Interviewer: The target is a bacterial DUF4911 domain-containing protein: MPVPLPTIDDDALVWRRIRVPERDVGFVRGVLEASEGLACMFAEKGGDLMLVSPSSQEQRLDEVIDDLRVELGAIVTERGANGGRKREPSSDGHA

The starting binder is a nanobody: DVQLQASGGGSVQAGGSLRLSCVASQNLSIFHLMGWYRQVPGSQRERVALIYSGGADYAGSVEGRFTISRDNAKNSIYLQMNNLKPEDSAVYYCRALSGDAYWGQGTQVTVSS

Structure prediction before any mutation:
């Protein structure tokens, strides 16, 4: 069941969808909860996670996600901002 | 920039204990994840233990025998290694992540049967 996005005082949000090994979901939740004010996490089955953050925290959120990518093999599957869509990540990612 | 210095390795007999230390040049609060890795020659480094502000995570092969901890006042993390086995012999490295990844130099652990 989908969980609604949290209400935030500023009107700017960023969001990232990531996939981690299912066994690591609890660990990721712990990291995010210990990271005061960084993001709300919405978990779906299979290690599919939606992370939502104020746009002011975008760099900090991406740093944590990069650490999770390095340590757990997390994969960023979608990203966006401000309730509108940015370009989705491309599988060919190279410039 | 960020420097990590690992120490505490040595030689012990199987069943023995060692405590590794890793001192960071900066306050540990800047790191989202810290941990210990180990490497035997010819293999890739393997994750042994991770620590974050809400808890710790361990490789299955060391769970119950190794304990990671941190001391913010000393800018240090530790790896207490109990009931050591010959297969724990490796060079141990500490690591810290804050968007970038930092490594300490290795400290050798040798466990003889």
């Amino acid at each position: 069941m989908p969980v609604p996005l949290p209400t935030i005082d500023d009107d700017a949000l960023v969001w990232r969808r990531i996939r981690v090994p299912e066994r690591d979901v609890g660990f990721v939740r712990g990291v995010l909860e210990a990271s005061e004010g960084l993001a709300c996490m919405f978990a779906e089955k299979g290690g599919d996670l939606m992370l939502v953050s104020p746009s002011s925290q975008e760099q900090r959120l991406d740093e944590v996600i990069d650490d999770l990518r390095v340590e757990l093999g997390a994969i960023v599957t979608e990203r966006g901002a401000n309730g509108g869509r940015k370009r989705e990540p491309s599988s060919d990612g190279h410039a | 920039d960020v420097q990590l210095q690992a120490s505490g390795g040595g030689s012990v007999q199987a069943g023995g204990s060692l405590r590794l230390s890793c001192v960071a040049s900066q306050n540990l609060s800047i790191f989202h994840l810290m941990g210990w890795y180990r490497q035997v020659p010819g293999s890739q480094r393997e994750r042994v233990a991770l620590i974050y502000s809400g808890g710790a995570d361990y490789a299955g092969s060391v769970e119950g025998r190794f304990t990671i901890s941190r001391d913010n006042a000393k800018n240090s993390i530790y790896l207490q290694m109990n009931n050591l086995k010959p297969e724990d012999s490796a060079v141990y490295y500490c690591r810290a992540l804050s968007g970038d990844a930092y490594w300490g130099q290795g400290t050798q652990v040798t466990v003889s049967s």

How does it sit?

Designer: Every structure and effect here is predicted, with no binding measurements involved. In sequential numbering, the binder's CDR2 residue Y52 covers target F27, G30 and V31, while its L33 and L50 lie against target F27 and E71. Binder Y37 hydrogen-bonds to that glutamate, and binder R95 forms a salt bridge with it.

Interviewer: What do the binder substitutions H32->N and L50->I do?

Designer: Their predicted effect is strongly negative. In CDR1, H32 hydrogen-bonds to target D67, while L50 packs from CDR2. Either replacement might spoil the fit, but the variant has no reliable pose to show how.

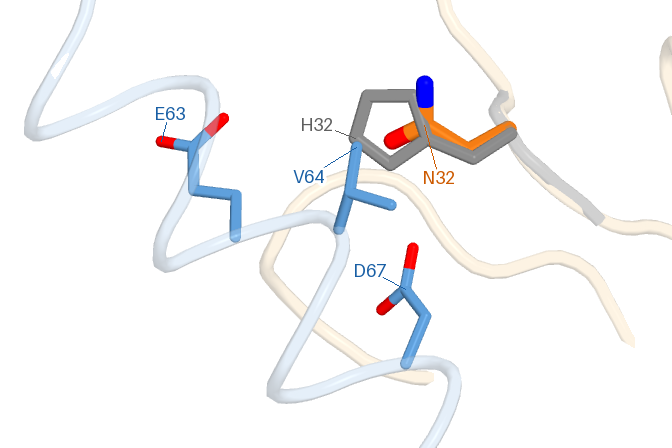
H32->N overlaid on the earlier pose, with the old side chain gray, the new orange, and target E63, V64 and D67 blue. Only one of the repeated predictions is pictured each time, with dashes for its possible hydrogen bonds; the text goes by what most predictions agree on, which may be fewer bonds.

Interviewer: And Y52->N with S53->N?

Designer: They are predicted to destabilize the complex greatly, leaving its arrangement uncertain. Binder S53 only grazes target A34, so losing the tyrosine's broad hydrophobic contact is the likelier cause.

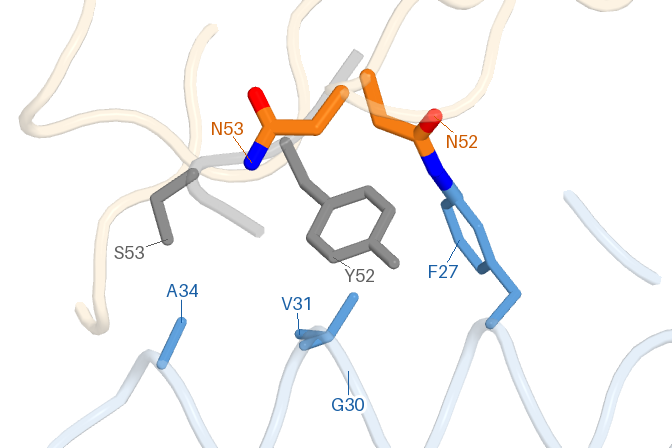
Y52->N and S53->N beside target F27, G30, V31 and A34.

Interviewer: What about S53->L, L97->V and S98->N?

Designer: The predicted effect is again strongly negative. In CDR3, L97 rests on target D67, V70 and E71, while both serines are peripheral. Without a dependable pose, the contacts cannot identify a cause.

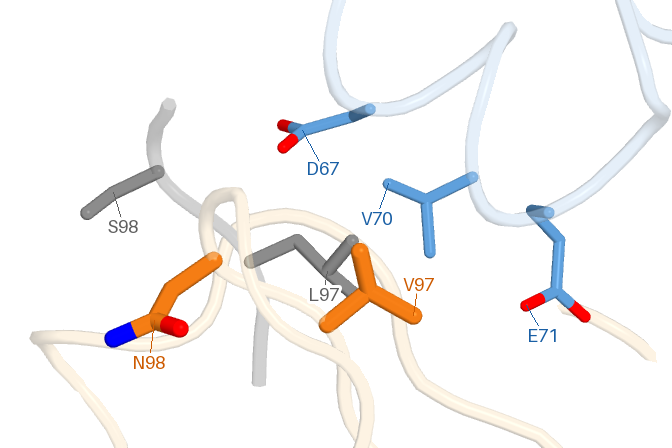
L97->V and S98->N near target D67, V70 and E71.

Interviewer: How about G55->F, L97->V and D100->R?

Designer: They are predicted to stabilize the complex greatly, making this variant the incumbent, the design carried forward. In CDR2, F55 covers target F27, G30 and V31, where glycine makes no lasting contact. Binder V97 loses target E71, and R100 merely brushes target V70. Elsewhere, binder R47 pairs with target D24 as H32 disengages. Burying the new ring plausibly drives the gain, though no substitution is isolated.

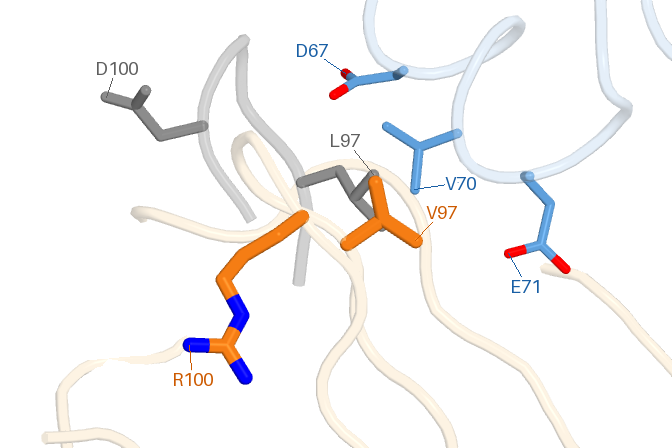
L97->V and D100->R near target D67, V70 and E71.

Interviewer: From there, what of Y52->N, V97->L and R100->W?

Designer: The predicted effect is large and negative, with no trustworthy pose. The incumbent's Y52 touches target F27, V31 and V64 and hydrogen-bonds to D67. Asparagine probably cannot span that surface, although the CDR3 substitutions may contribute.

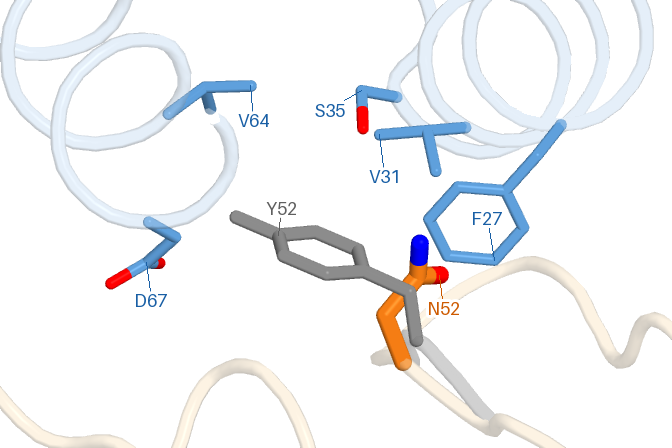
Y52->N overlaid on the earlier pose, by target F27, V31, V64 and D67.

Interviewer: And F55->H with G99->S?

Designer: This pair is predicted to destabilize the complex severely, and its placement is unresolved. Histidine is more polar than phenylalanine and may suit target F27 and V31 poorly. Serine could also restrict CDR3 where glycine skims the target.

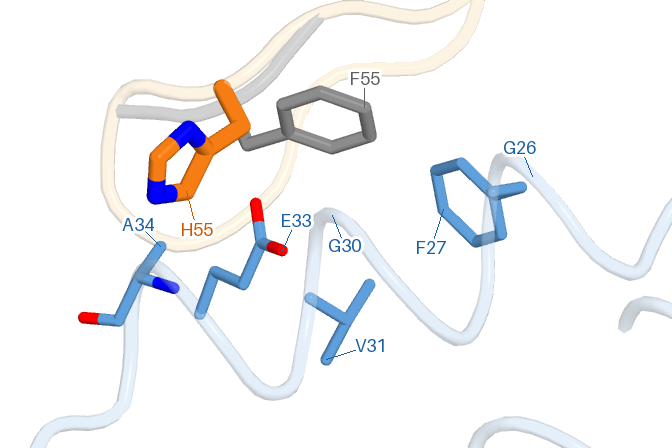
F55->H overlaid on the earlier pose, by target F27, G30 and V31.

Interviewer: What follows from L33->D and F55->N?

Designer: A strongly negative predicted effect, with no settled pose. Binder L33, in CDR1, lies against target D67 and E71, which would probably repel aspartate. Asparagine also removes the ring covering target G30.

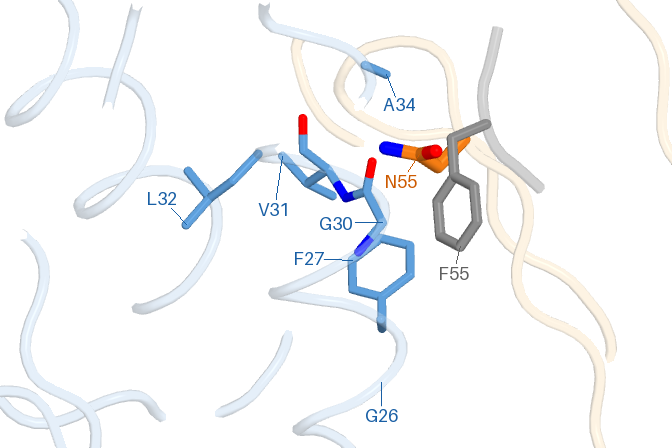
F55->N overlaid on the earlier pose, by target F27, G30 and V31.

Interviewer: How about G54->T, D57->A and A101->G?

Designer: The predicted effect is about neutral, so the incumbent stays. Alanine at 57 touches target F27 as aspartate does, suggesting the charge is dispensable. Binder T54 and G101 only skim target A34 and V70, respectively.

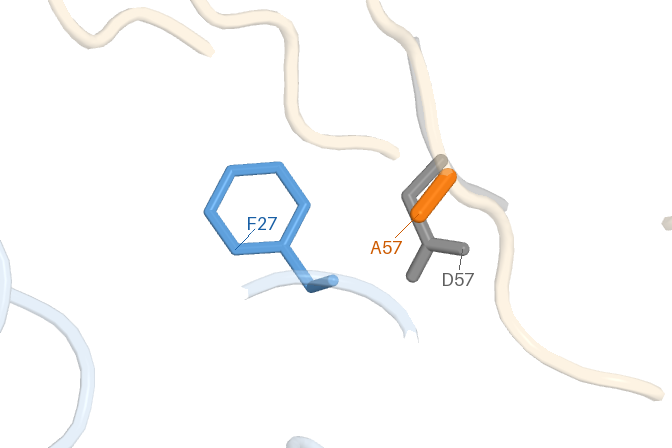
D57->A beside target F27.

Interviewer: And L33->V with R100->Y?

Designer: They are predicted to destabilize the complex greatly. Valine keeps target E71 but loses F27 and D67, and binder F55 slips off target V31. Position 100 stays marginal, so valine's shorter reach seems the likelier problem, despite new hydrogen bonds elsewhere.

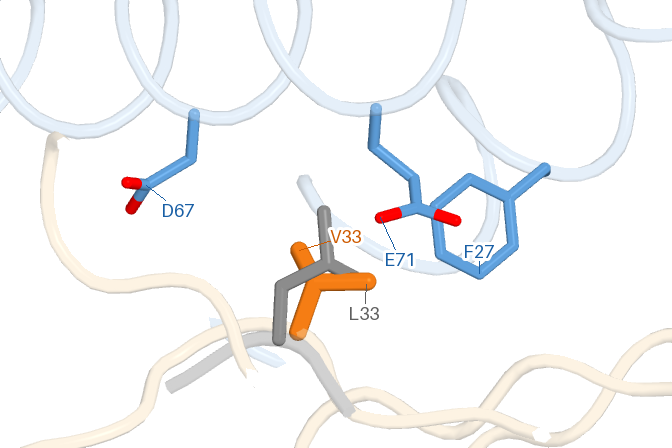
L33->V beside target F27, D67 and E71.

Interviewer: What about Y52->K, D57->G and R95->K?

Designer: Their predicted effect is strongly negative, and no clear pose emerges. Lysine at 52 brings charge to a largely hydrophobic patch, glycine removes a side chain touching target F27, and lysine at 95 may not reproduce arginine's bonds to target E71 and the V70 backbone.

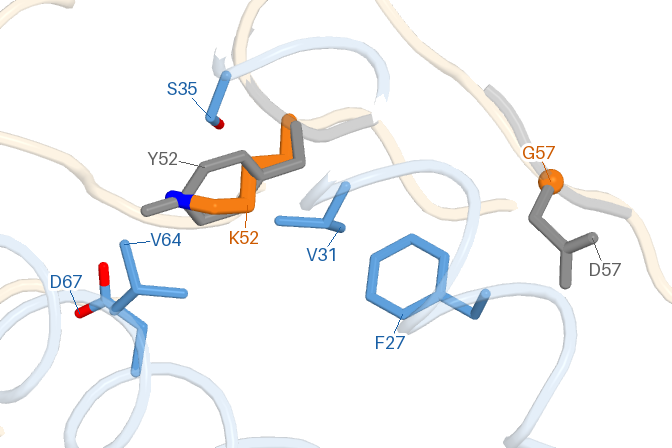
Y52->K and D57->G overlaid on the earlier pose, by target F27, V31, V64 and D67.

Interviewer: And Y52->L with S53->L?

Designer: The predicted effect is positive, and this becomes the incumbent. L52 retains target F27 and V31 while giving up tyrosine's hydrogen bond. L53 reaches target V31 and V64, where serine has no stable contact. The two leucines may cover this nonpolar surface better together.

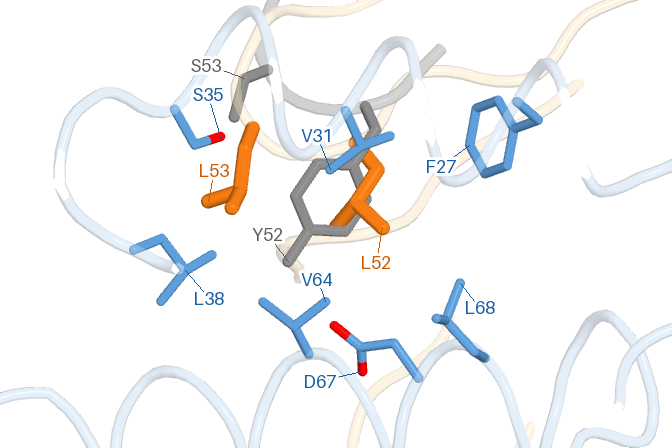
Y52->L and S53->L among target F27, V31, V64 and D67.

Interviewer: What do L52->Y and F55->W do?

Designer: They are predicted to destabilize the complex sharply. Tyrosine keeps target F27 and V31, but binder W55 and L53 both lose that valine. Perhaps the larger rings prevent CDR2 from seating closely.

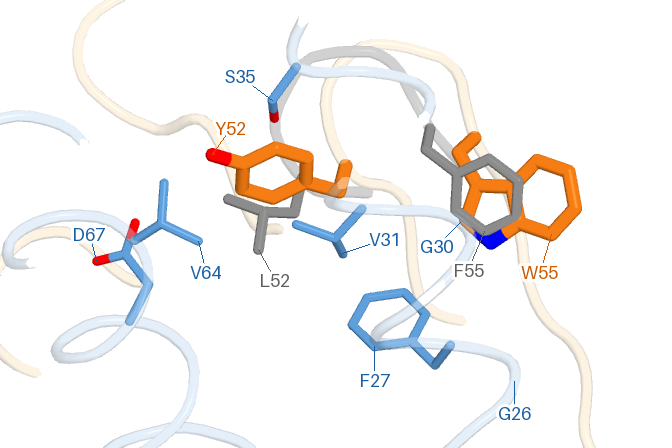
L52->Y and F55->W beside target F27, G30 and V31.

Interviewer: How about L33->R, F55->L and A101->L?

Designer: The predicted effect is large and negative, without a credible pose. Arginine might crowd position 33 despite the nearby target acids, and leucine lacks phenylalanine's flat face for covering target G30. Binder A101 has little contact to lose.

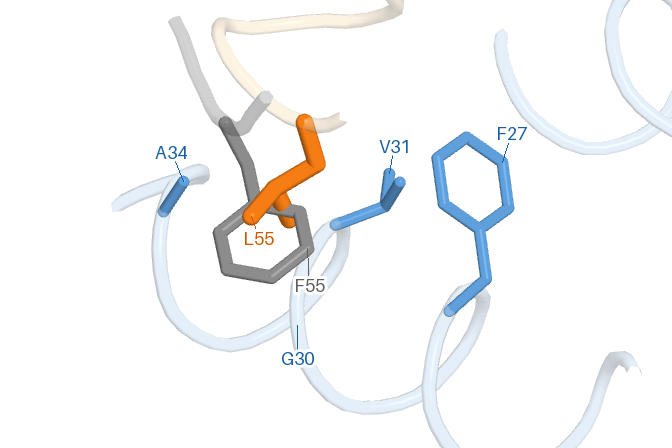
F55->L near target F27, G30, V31 and A34.

Interviewer: And L50->R with G54->T?

Designer: This variant is predicted to stabilize the complex and becomes the incumbent. R50 preserves leucine's packing against target F27 and E71 and adds salt bridges to D24 and E71, while binder R47 loses its bridge to that aspartate. T54 hardly reaches target A34, so arginine's match to the two acids probably matters more.

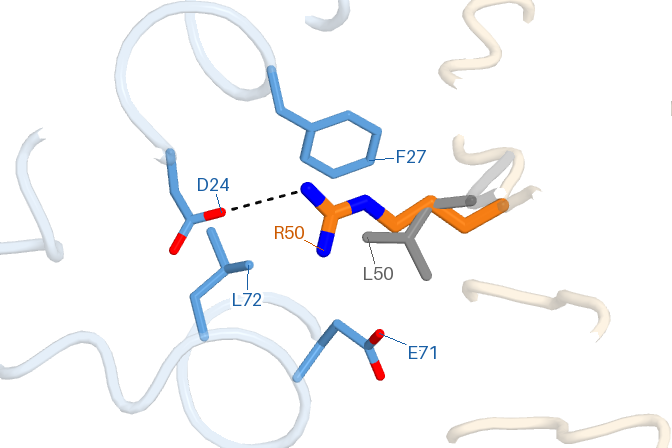
L50->R among target D24, F27, E71 and L72.

Interviewer: What about L52->Y with D57->A?

Designer: The predicted effect is negative. Tyrosine hydrogen-bonds to target D67 but gives up leucine's contacts with F27 and L68, and binder R50 loses target D24. A57 still touches target F27 and appears in the earlier neutral variant, which points toward tyrosine as the cause.

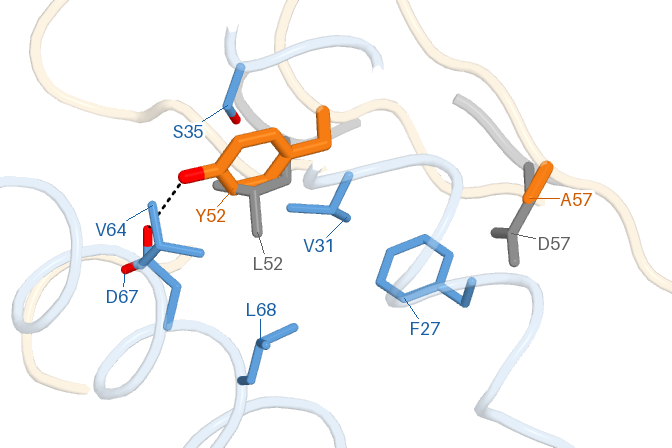
L52->Y and D57->A near target F27, V31, D67 and L68.

Interviewer: And F31->W, R50->K and G99->Q?

Designer: Together they are predicted to destabilize the complex greatly, leaving the pose in doubt. Lysine may not bridge both acids as arginine does, and glutamine could disturb binder G99's backbone hydrogen bond to target R69. Binder F31 has no consistent target contact, so its part is unclear.

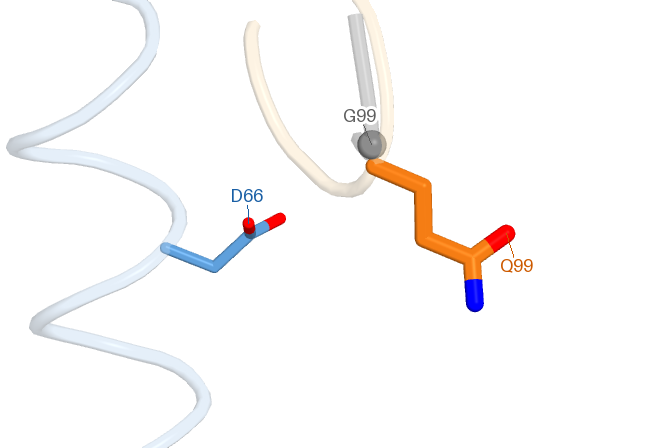
G99->Q overlaid on the earlier pose, by target D66.

Interviewer: What of L33->A with A101->Y?

Designer: Their predicted effect is strongly negative. Alanine trades packing against target D67 for a backbone hydrogen bond. Tyrosine gains packing and a hydrogen bond at target V70, but binder G99 loses target R69. The new bonds apparently cannot offset those losses.

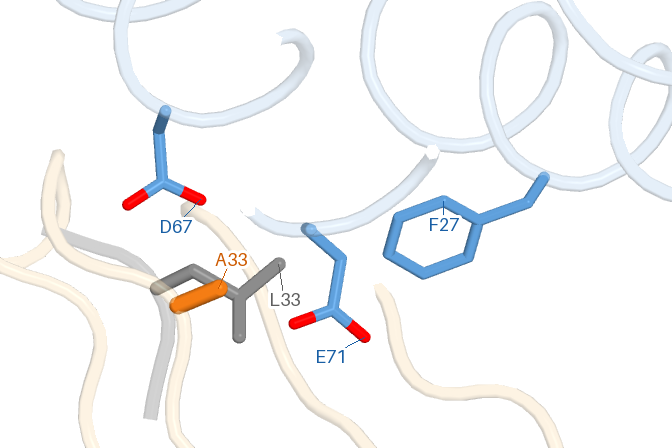
L33->A beside target F27, D67 and E71.

Interviewer: Which design is best overall?

Designer: The incumbent, whose L50->R, Y52->L, S53->L, G54->T, G55->F, L97->V and D100->R are together predicted to stabilize the complex greatly relative to the start: DVQLQASGGGSVQAGGSLRLSCVASQNLSIFHLMGWYRQVPGSQRERVARILLTFADYAGSVEGRFTISRDNAKNSIYLQMNNLKPEDSAVYYCRAVSGRAYWGQGTQVTVSS

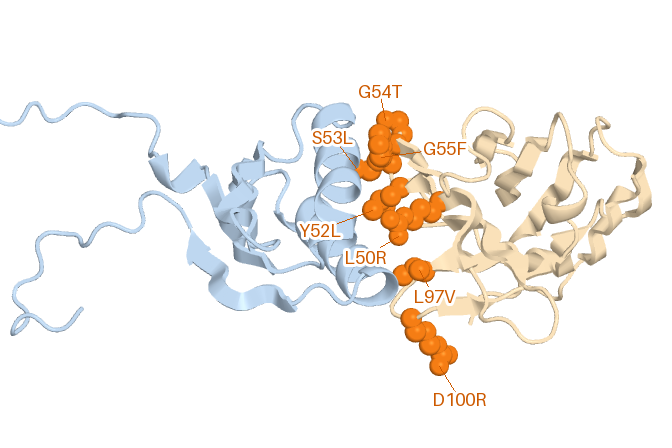
The final complex, with the target pale blue, the binder pale orange and the substituted side chains as orange spheres.

Interviewer: So what does this target want from a binder?

Designer: The predictions favor hydrophobic cover over target F27, G30 and V31, with phenylalanine at binder position 55 and leucine at 52, accompanied by leucine at 53. Beside that patch, they favor binder R50 bridging target D24 and E71, with binder Y37 and R95 also holding the glutamate. Binder L33 and V97 supply packing along the target's acidic helix, and G99 offers a backbone hydrogen bond.

They disfavor polar replacements at 52 or 55, tryptophan or leucine at 55, and shorter or charged residues at 33. Because the substitutions come in groups, each preference remains an inference.